Minibinder variants against a bacterial deaminase-reductase domain protein

The target was a bacterial bifunctional deaminase-reductase C-terminal domain-containing protein from unclassified Acidobacteriota.

Target sequence: MRSSTSNPHPIFLEEWRAFVAKKEAEAVSAALWPLTTETDEHPIDAVAIGNDWTRKLFGGDFYLSPPSGADLPSTSLVFVQSRDGNTGASNPSTLGAGDTDKHLIYEGLSRVAADAVMAGAQTVRGGKIVLSTWHPELVALRASLGLARHPIQIVATLRGMPFDDSLMLNLPDLRVVLLTIPSWLALMHDQLVSRPWVTPVLMDTPADLAGAFRQLRRLGIERISCIGGRTLARQLIDAGLIQNLYLTTSPKAGGEPGTPLYPTPIHAPVVVRKHGTGPETGVTFEELDLRPIRPSSPT

Starting binder sequence: MTYYDKVFEVAKEQIEEYLKKHPESLEDFIKLLREEIKIHKKDVKEHPEYKERSKELKKMIKKLEKFLKELEKLR

Predicted starting complex, target first:
């Protein structure tokens, strides 16, 4: 049962309604283009999900990674990069991956079965965003899996964040987790008292991500979709907490130079490779199996 | 066991671990728990028509009051 100890400020309810209307309109109006398959090496008995809409567009089922174990969530990364391999952009859509990536991969494959979506505070700060599924077919698929309408929002922050700037922190119907350190918890005390839907989960040090992830699992979070940023993603890879990577590569050069997802090549099996069609020709979607992965040292 | 039952258990452990390292923060957490209990009691009193929600809030109040008493013993 949701706490009723606080009513949201009326402006956040208006912003929420406008945000939802915008996201639903964008999803319904988007032209999506089927992917063609180069590689799809999932075992025939792997856990598969989907509906007619996702299967037609993806060219097959969505295959989910198994849970990481009894005490850790299974965590996926999802990223877009330019042809040059850059992920840095003020707006990731400018990297040119298109609407099929946005709705089918970013919000679909990576998120539709997730208990929670994770982002770094910089990704969320000052934004009027909630990380969910918005396309009607994805909403229906998620409901058919028995999952809550909106995933838990996990925000990773070492420096705290102003609560008044973030839509997701002010919506009582959401479940929000702040993954943070104890020194910032003390500074956020008064803001947390009024927001019982916002839950701090503490890292003893900035390097203790594994301990924090065990606490996320104790909250019942079995599957996490992590959208970054790069700093958080690299920390999760280094800690061995990532099961797989959904990586979309645009045919366009761009992005901030010198901003690869990881500073050295990731040597992981590519289990899925698919290609955009029509106006999205040249876009490549890959799934890399990062279990277990060690970052490359100097070759 | 609901999501918020799990949230309470995780939060309690985190506060207890923090206070081992920072006992000077004890009064801040006592104040925080008192304010949270007050907010929950107000909601139950003002909305008696929501019987199931009131049942869950009363359960949470009892857990918070028990934890508050534990912290007050550390003074």
């Amino acid at each position: 049962m949701r706490s009723s100890t606080s009513n949201p400020h009326p402006i956040f309810l208006e912003e929420w309604r406008a945000f939802v209307a915008k996201k639903e309109a964008e999803a319904v109006s988007a032209a999506l283009w089927p992917l063609t398959t180069e590689t799809d090496e999932h075992p025939i008995d792997a856990v598969a999900i989907g509906n007619d809409w996702t299967r037609k567009l993806f060219g097959g089922d969505f295959y989910l990674s198994p849970p990481s174990g009894a005490d850790l969530p299974s965590t996926s990364l999802v990223f877009v990069q330019s042809r040059d391999g850059n992920t840095g952009a003020s707006n990731p859509s400018t990297l040119g991956a298109g609407d099929t990536d946005k709705h089918l991969i970013y919000e679909g494959l990576s998120r539709v079965a997730a208990d929670a979506v994770m982002a770094g505070a910089q990704t969320v700060r000052g934004g009027k965003i909630v990380l969910s599924t918005w396309h009607p077919e994805l909403v229906a698929l998620r409901a058919s899996l028995g999952l809550a309408r909106h995933p838990i929002q996990i925000v990773a922050t070492l420096r705290g964040m102003p609560f008044d700037d973030s839509l997701m922190l002010n919506l009582p119907d959401l479940r929000v987790v702040l993954l943070t350190i104890p020194s910032w918890l003390a500074l956020m005390h008064d803001q947390l008292v009024s927001r019982p839907w916002v839950t701090p989960v503490l890292m003893d040090t900035p390097a203790d991500l594994a301990g924090a992830f065990r606490q996320l699992r104790r909250l019942g979070i079995e599957r996490i979709s992590c959208i970054g940023g790069r700093t958080l993603a690299r920390q999760l890879i280094d800690a061995g907490l990532i099961q797989n990577l959904y990586l979309t590569t645009s045919p366009k050069a761009g992005g901030e130079p010198g901003t690869p997802l990881y500073p050295t090549p990731i040597h992981a099996p590519v289990v899925v490779r698919k290609h955009g069609t029509g106006p999205e020709t040249g876009v490549t979607f890959e799934e890399l199996d990062l279990r277990p992965i060690r970052p490359s040292s100097p070759t | 066991m609901t999501y918020y039952d799990k949230v309470f258990e995780v939060a309690k452990e985190q506060i207890e671990e923090y206070l081992k390292k920072h006992p000077e923060s004890l009064e801040d957490f006592i104040k925080l728990l008192r304010e949270e209990i007050k907010i929950h009691k107000k909601d139950v009193k003002e909305h008696p028509e929501y019987k199931e929600r009131s049942k869950e809030l009363k359960k949470m109040i009892k857990k918070l009051e028990k934890f508050l008493k534990e912290l007050e013993k550390l003074r």

All structures and binding effects described here were predicted computationally, and none was measured in an experiment.

The variant with Y4F and L32M was predicted to bind about as tightly as the starting design, which was kept. Binder Tyr4 only grazed the target, as did Phe4, while Met32 took over from Leu32 against target His189. Both swaps largely preserved the side chain's character.

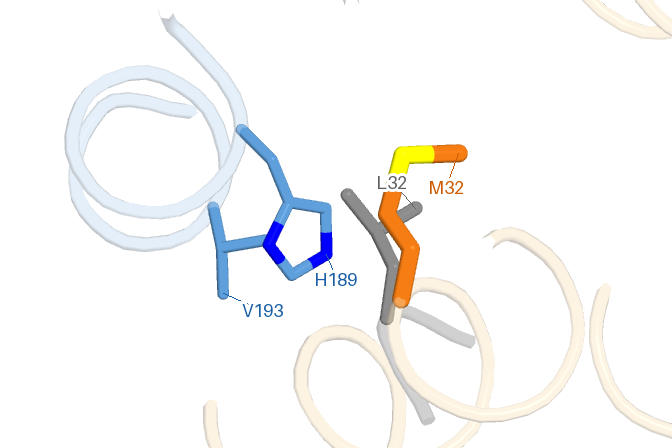
L32M near target His189 and Val193, with the old side chain gray, the new one orange and target residues blue. Each close-up shows one of several predicted models, with close polar atoms joined by dashes; the text goes by what most predictions agree on, which may be fewer bonds.

Introducing Y4K and K6W greatly decreased predicted affinity. Binder Tyr4 had lain near target Arg175, and Lys6 against target Leu219. A lysine could be repelled by that arginine, but the variant could not be placed reliably, so the cause stayed uncertain.

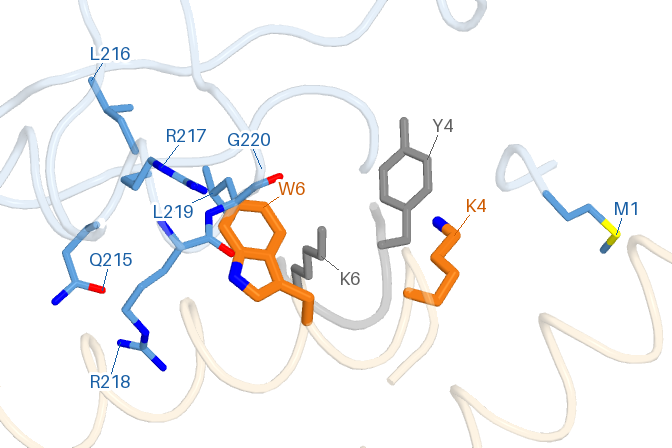
Y4K and K6W laid onto the earlier design's pose, near target Arg218 and Leu219.

With Y4F and D43K, recognition of the target was expected to deteriorate. Binder Asp43 had only brushed target Ser6, and no dependable binding position emerged to explain the loss. Since Y4F had been tolerated earlier, the new lysine was the likelier cause.

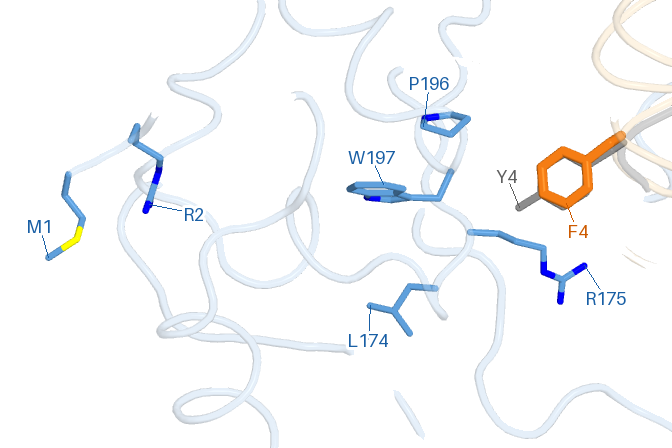
Y4F near target Leu174, Arg175, Pro196 and Trp197.

Once Y3W and R53I were introduced, the modelled interaction stayed about as strong, and neither was kept. Binder Trp3 retained the tyrosine's contacts with target Ile152 and Arg175 and also reached Val177, Leu219 and Ile221. Binder Ile53 newly met target Pro196 and Trp197. Losing the hydrogen bond from binder Gln14 to the target Leu202 backbone may have offset this nonpolar packing.

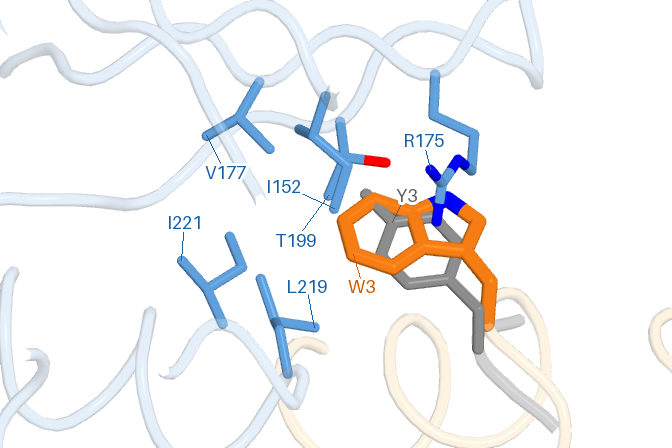
Y3W among target Ile152, Arg175, Val177, Leu219 and Ile221.

The predicted binding outlook for Y3V with E13Y was strongly negative. The edits removed the binder ring lying on target Ile152 and Arg175 and the charge paired with target Arg218. Either loss could have mattered, and the variant's placement was uncertain.

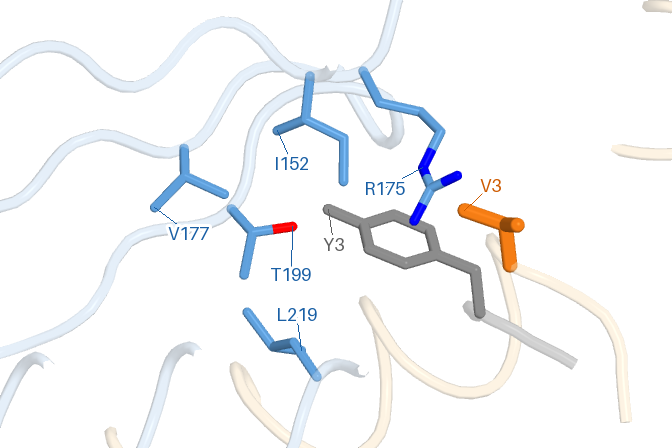
Y3V beside target Ile152 and Arg175.

The variant with D28Y and E35D was predicted to bind more tightly and became the best design so far. Binder Tyr28 reached target Ala186, where the aspartate had made no lasting contact. Binder Glu35 had skimmed target Val193, whereas Asp35 rested on it and hydrogen-bonded to target His189. The shorter side chain may have positioned its carboxylate better.

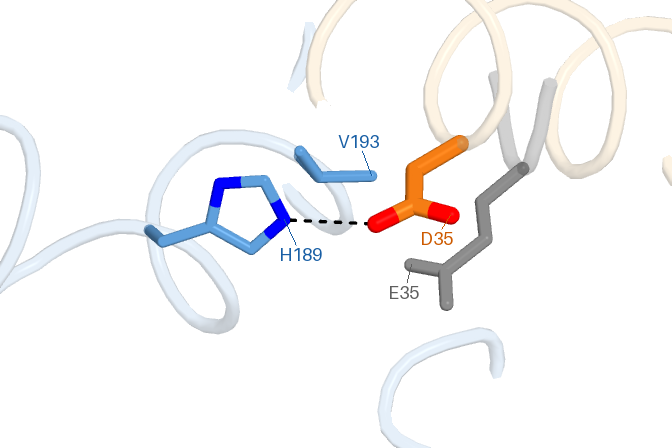
E35D beside target His189 and Val193.

Introducing E9Y and D35M into that design decreased its computed affinity. Binder position 9 remained at the fringe of target Arg218. Binder Met35 lay against target His189 but gave up the aspartate's hydrogen bond and its contact with target Val193, a plausible source of the decline.

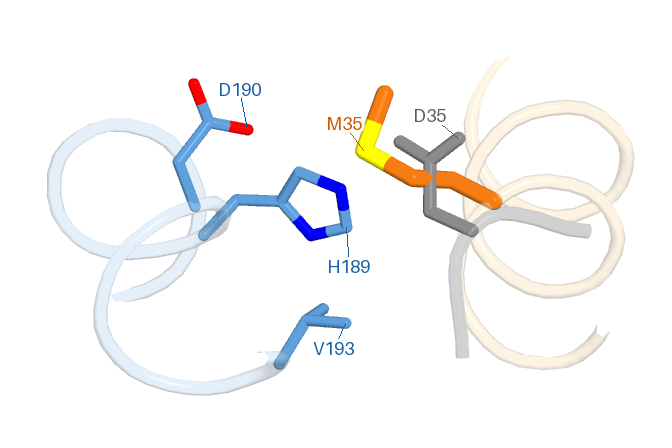
D35M near target His189, Asp190 and Val193.

With V10K and I30L, recognition was expected to deteriorate sharply. Binder Val10 had nestled against target Gln215, Arg218 and Leu219, while binder Ile30 had no regular target partner. A positive charge beside that arginine and leucine seemed the likelier problem, though no trustworthy structure confirmed it.

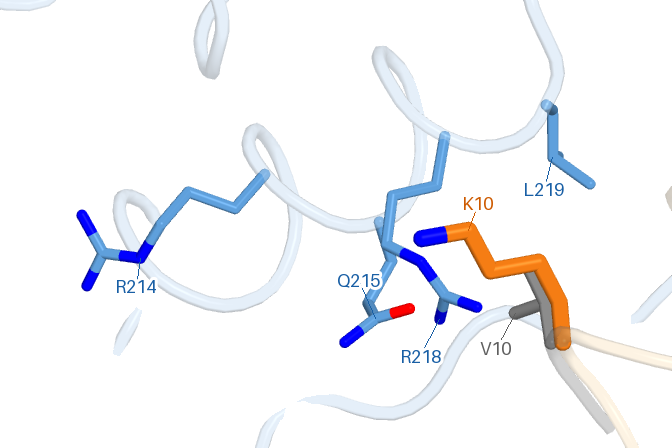
V10K laid onto the earlier design's pose, near target Gln215, Arg218 and Leu219.

Once D43F and R53F were introduced, the modelled interaction strengthened greatly, and both were carried forward. The charged residues had made little or no target contact. Both phenylalanines settled against target Pro172 and Trp197, with binder Phe53 also covering target Pro196. Aromatic rings stack well on proline and tryptophan, which probably explained the gain. Binder His47 and Tyr50 also came to touch target Ile11 and Pro172, respectively.

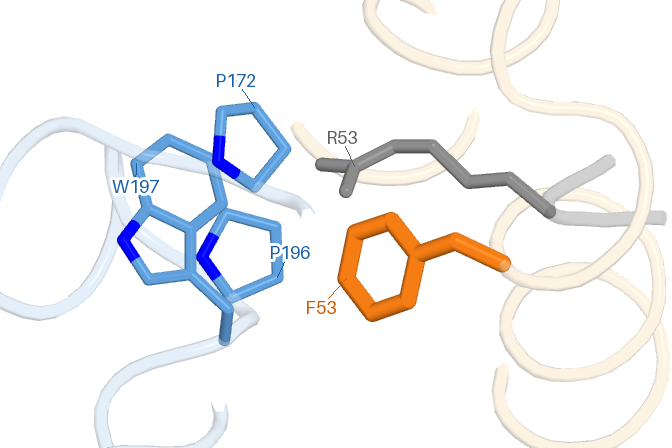
R53F near target Pro172, Pro196 and Trp197, with the old binder laid onto the new pose.

For K6I with D35A, the computed binding outlook was strongly negative. Binder Ile6 met target Leu219 as the lysine had. Binder Ala35 could not hydrogen-bond to target His189, and binder Leu32 lost contact with that histidine too. This pointed toward position 35, although the step did not separate the edits.

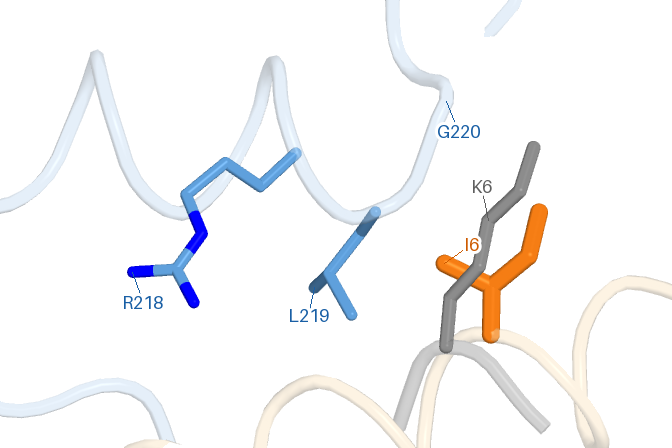
K6I beside target Arg218, Leu219 and Gly220.

The variant with L32Y and E36K was predicted to bind more tightly and replaced the best design so far. Binder Leu32 had touched target His189, and the broader Tyr32 spanned both it and target Val193, from which binder Lys36 mostly withdrew. Elsewhere, binder Lys21 formed a salt bridge with target Asp204, and binder Tyr28 and Phe29 met target His189 and Leu185, respectively. The binder's second helix may have seated more snugly.

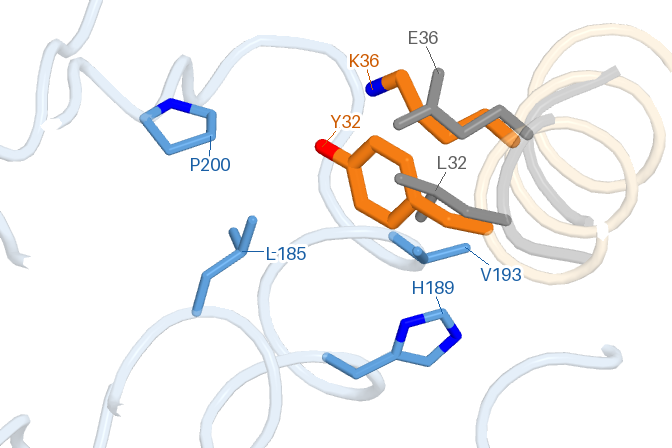
L32Y and E36K near target Leu185, His189 and Val193.

Introducing K6I and D35Q greatly decreased predicted affinity. Binder Ile6 again kept contact with target Leu219. Binder Gln35, longer than aspartate and uncharged, still touched target Val193 but let go of His189. The first helix also loosened, with binder Val7 leaving target Leu219 and binder Gln14 losing its hydrogen bond, so K6I could have shared the blame.

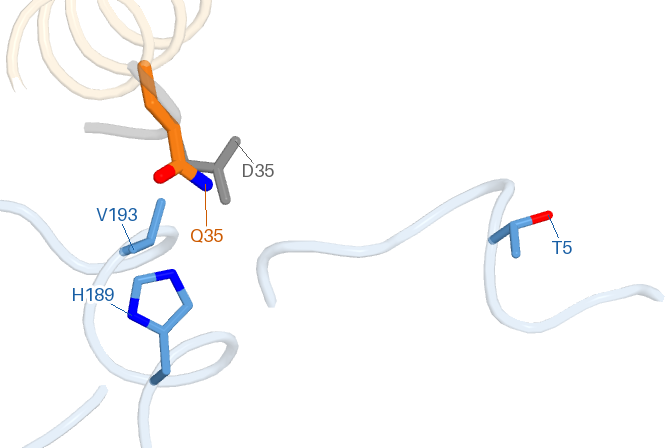
D35Q near target Thr5, His189 and Val193.

With Q14K and Y32Q, recognition was expected to become far poorer. Binder Lys14 hydrogen-bonded to target Gln215 instead of the Leu202 backbone, and binder Gln32 scarcely reached the target His189 that the ring had covered. The binder shifted, and its Lys21 salt bridge broke. Both helices had apparently lost a support.

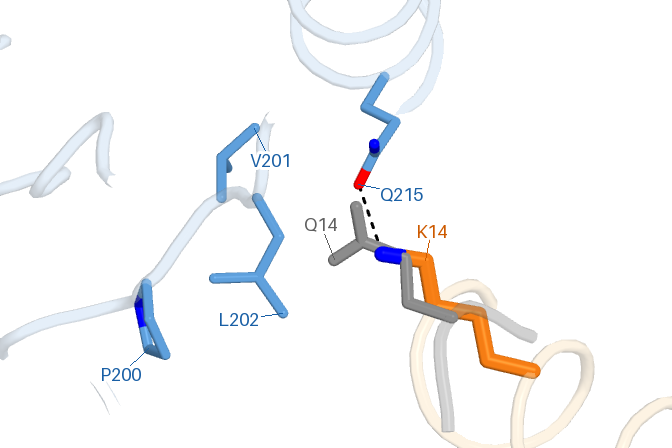
Q14K near target Leu202 and Gln215.

Once K6W and K31E were introduced, the modelled interaction weakened. Binder Trp6 touched target Arg218 as well as Leu219, while binder position 31 lost a faint contact with target His189. Binder Val7 left target Leu219, and binder Ile39 left target Ser6 and Asn7. The bulky tryptophan may have disturbed more than it added.

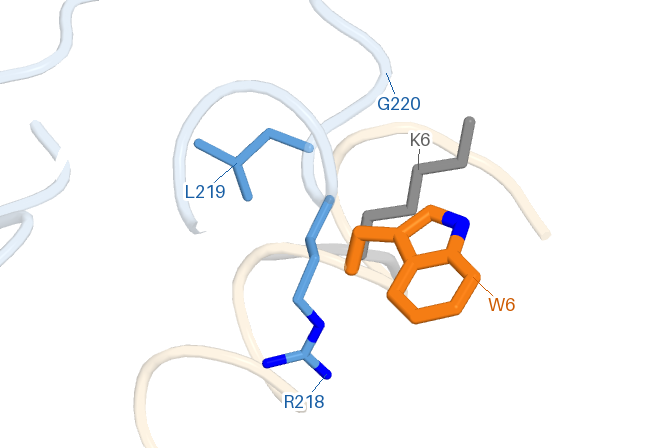
K6W beside target Arg218, Leu219 and Gly220.

The predicted binding outlook for Y28L with Y32S was strongly negative. Both binder tyrosines had lain against target His189, with Tyr28 also hydrogen-bonding to it. Their replacements made little or no contact, and the polar links from binder Gln14 and Lys21 disappeared. Serine was probably too small to stand in for a ring.

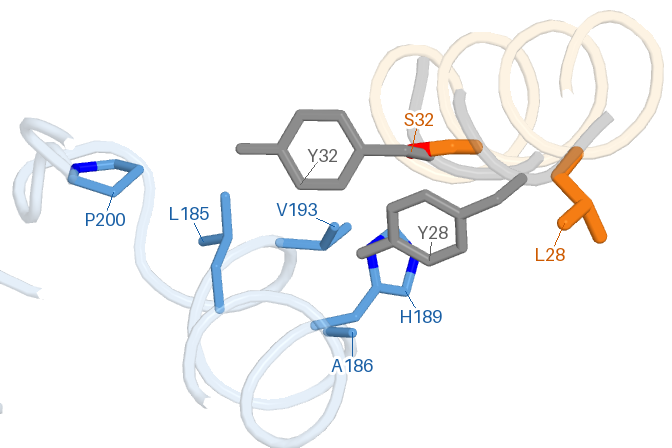
Y32S and Y28L near target Ala186, His189 and Val193.

The variant with Y28V and I39T was predicted to bind about as tightly as the best design so far and was set aside. Binder Val28 lost the tyrosine's contacts, suggesting that Y32S had done most of the preceding step's harm. Binder Thr39 gave up the isoleucine's contacts with target Thr5 through Pro8 and with Pro196, but hydrogen-bonded to the target Val193 backbone, perhaps compensating.

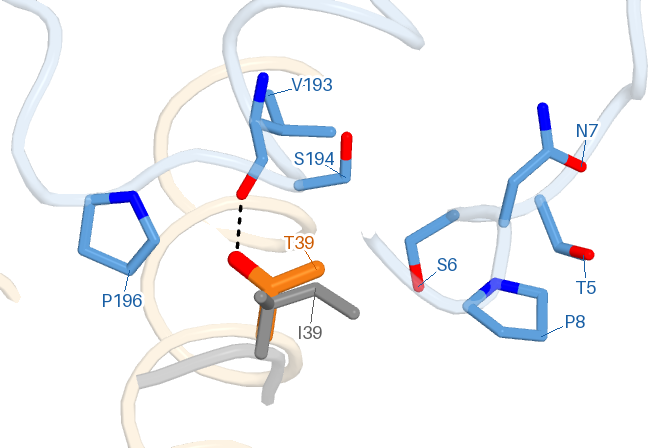
I39T among target Ser6, Asn7, Val193 and Ser194.

Introducing Q14Y and F29W left computed affinity essentially unchanged, and neither was retained. Binder Tyr14 stayed against target Leu202, reached Pro182, and traded the glutamine's backbone hydrogen bond for one to target Asp204, possibly an even exchange. Binder Trp29 lay on target Leu185 as the phenylalanine had.

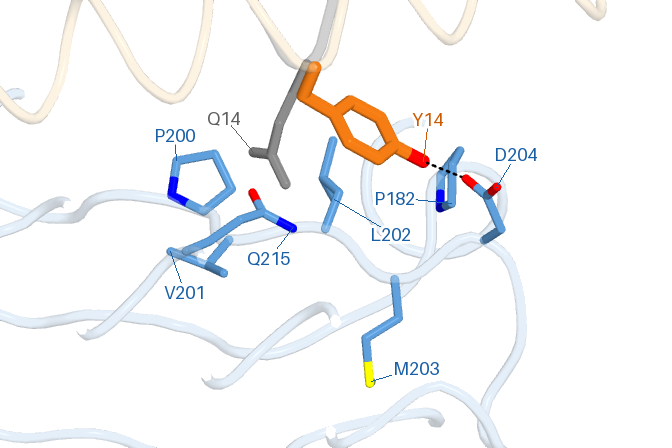
Q14Y near target Pro182, Leu202 and Asp204.

The best design overall carried D28Y, L32Y, E35D, E36K, D43F and R53F, and was predicted to bind far better than the start, with a confidently modelled interface.

Final binder sequence: MTYYDKVFEVAKEQIEEYLKKHPESLEYFIKYLRDKIKIHKKFVKEHPEYKEFSKELKKMIKKLEKFLKELEKLR

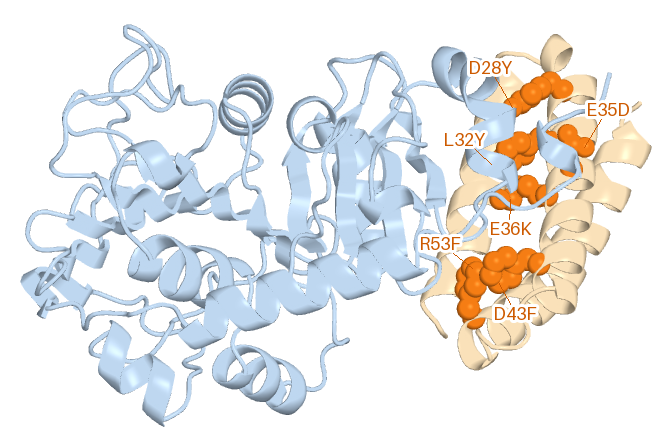
The final complex, with the target pale blue, the binder pale orange and side chains that differ from the start as orange spheres.

The predictions favored aromatic rings at binder positions 43 and 53, over target Pro172, Pro196 and Trp197, and this pair gave the largest gain. At target His189 and Val193, they favored a tyrosine at binder position 32 and a short, hydrogen-bonding aspartate at 35. On the binder's first helix, they favored an aromatic residue at 3 for target Ile152 and Arg175, valine at 10 beside target Leu219, an acid at 13 for target Arg218, and glutamine or tyrosine at 14 against target Leu202. Binder positions 28, 29 and 39 tolerated some change.

Because the edits came in pairs, these individual preferences remained inferences. On that basis, the predictions argued against lysine at binder positions 4, 10, 14 or 43, against isoleucine or tryptophan at 6, against removing the ring at 3 or 32, and against replacing the aspartate at 35.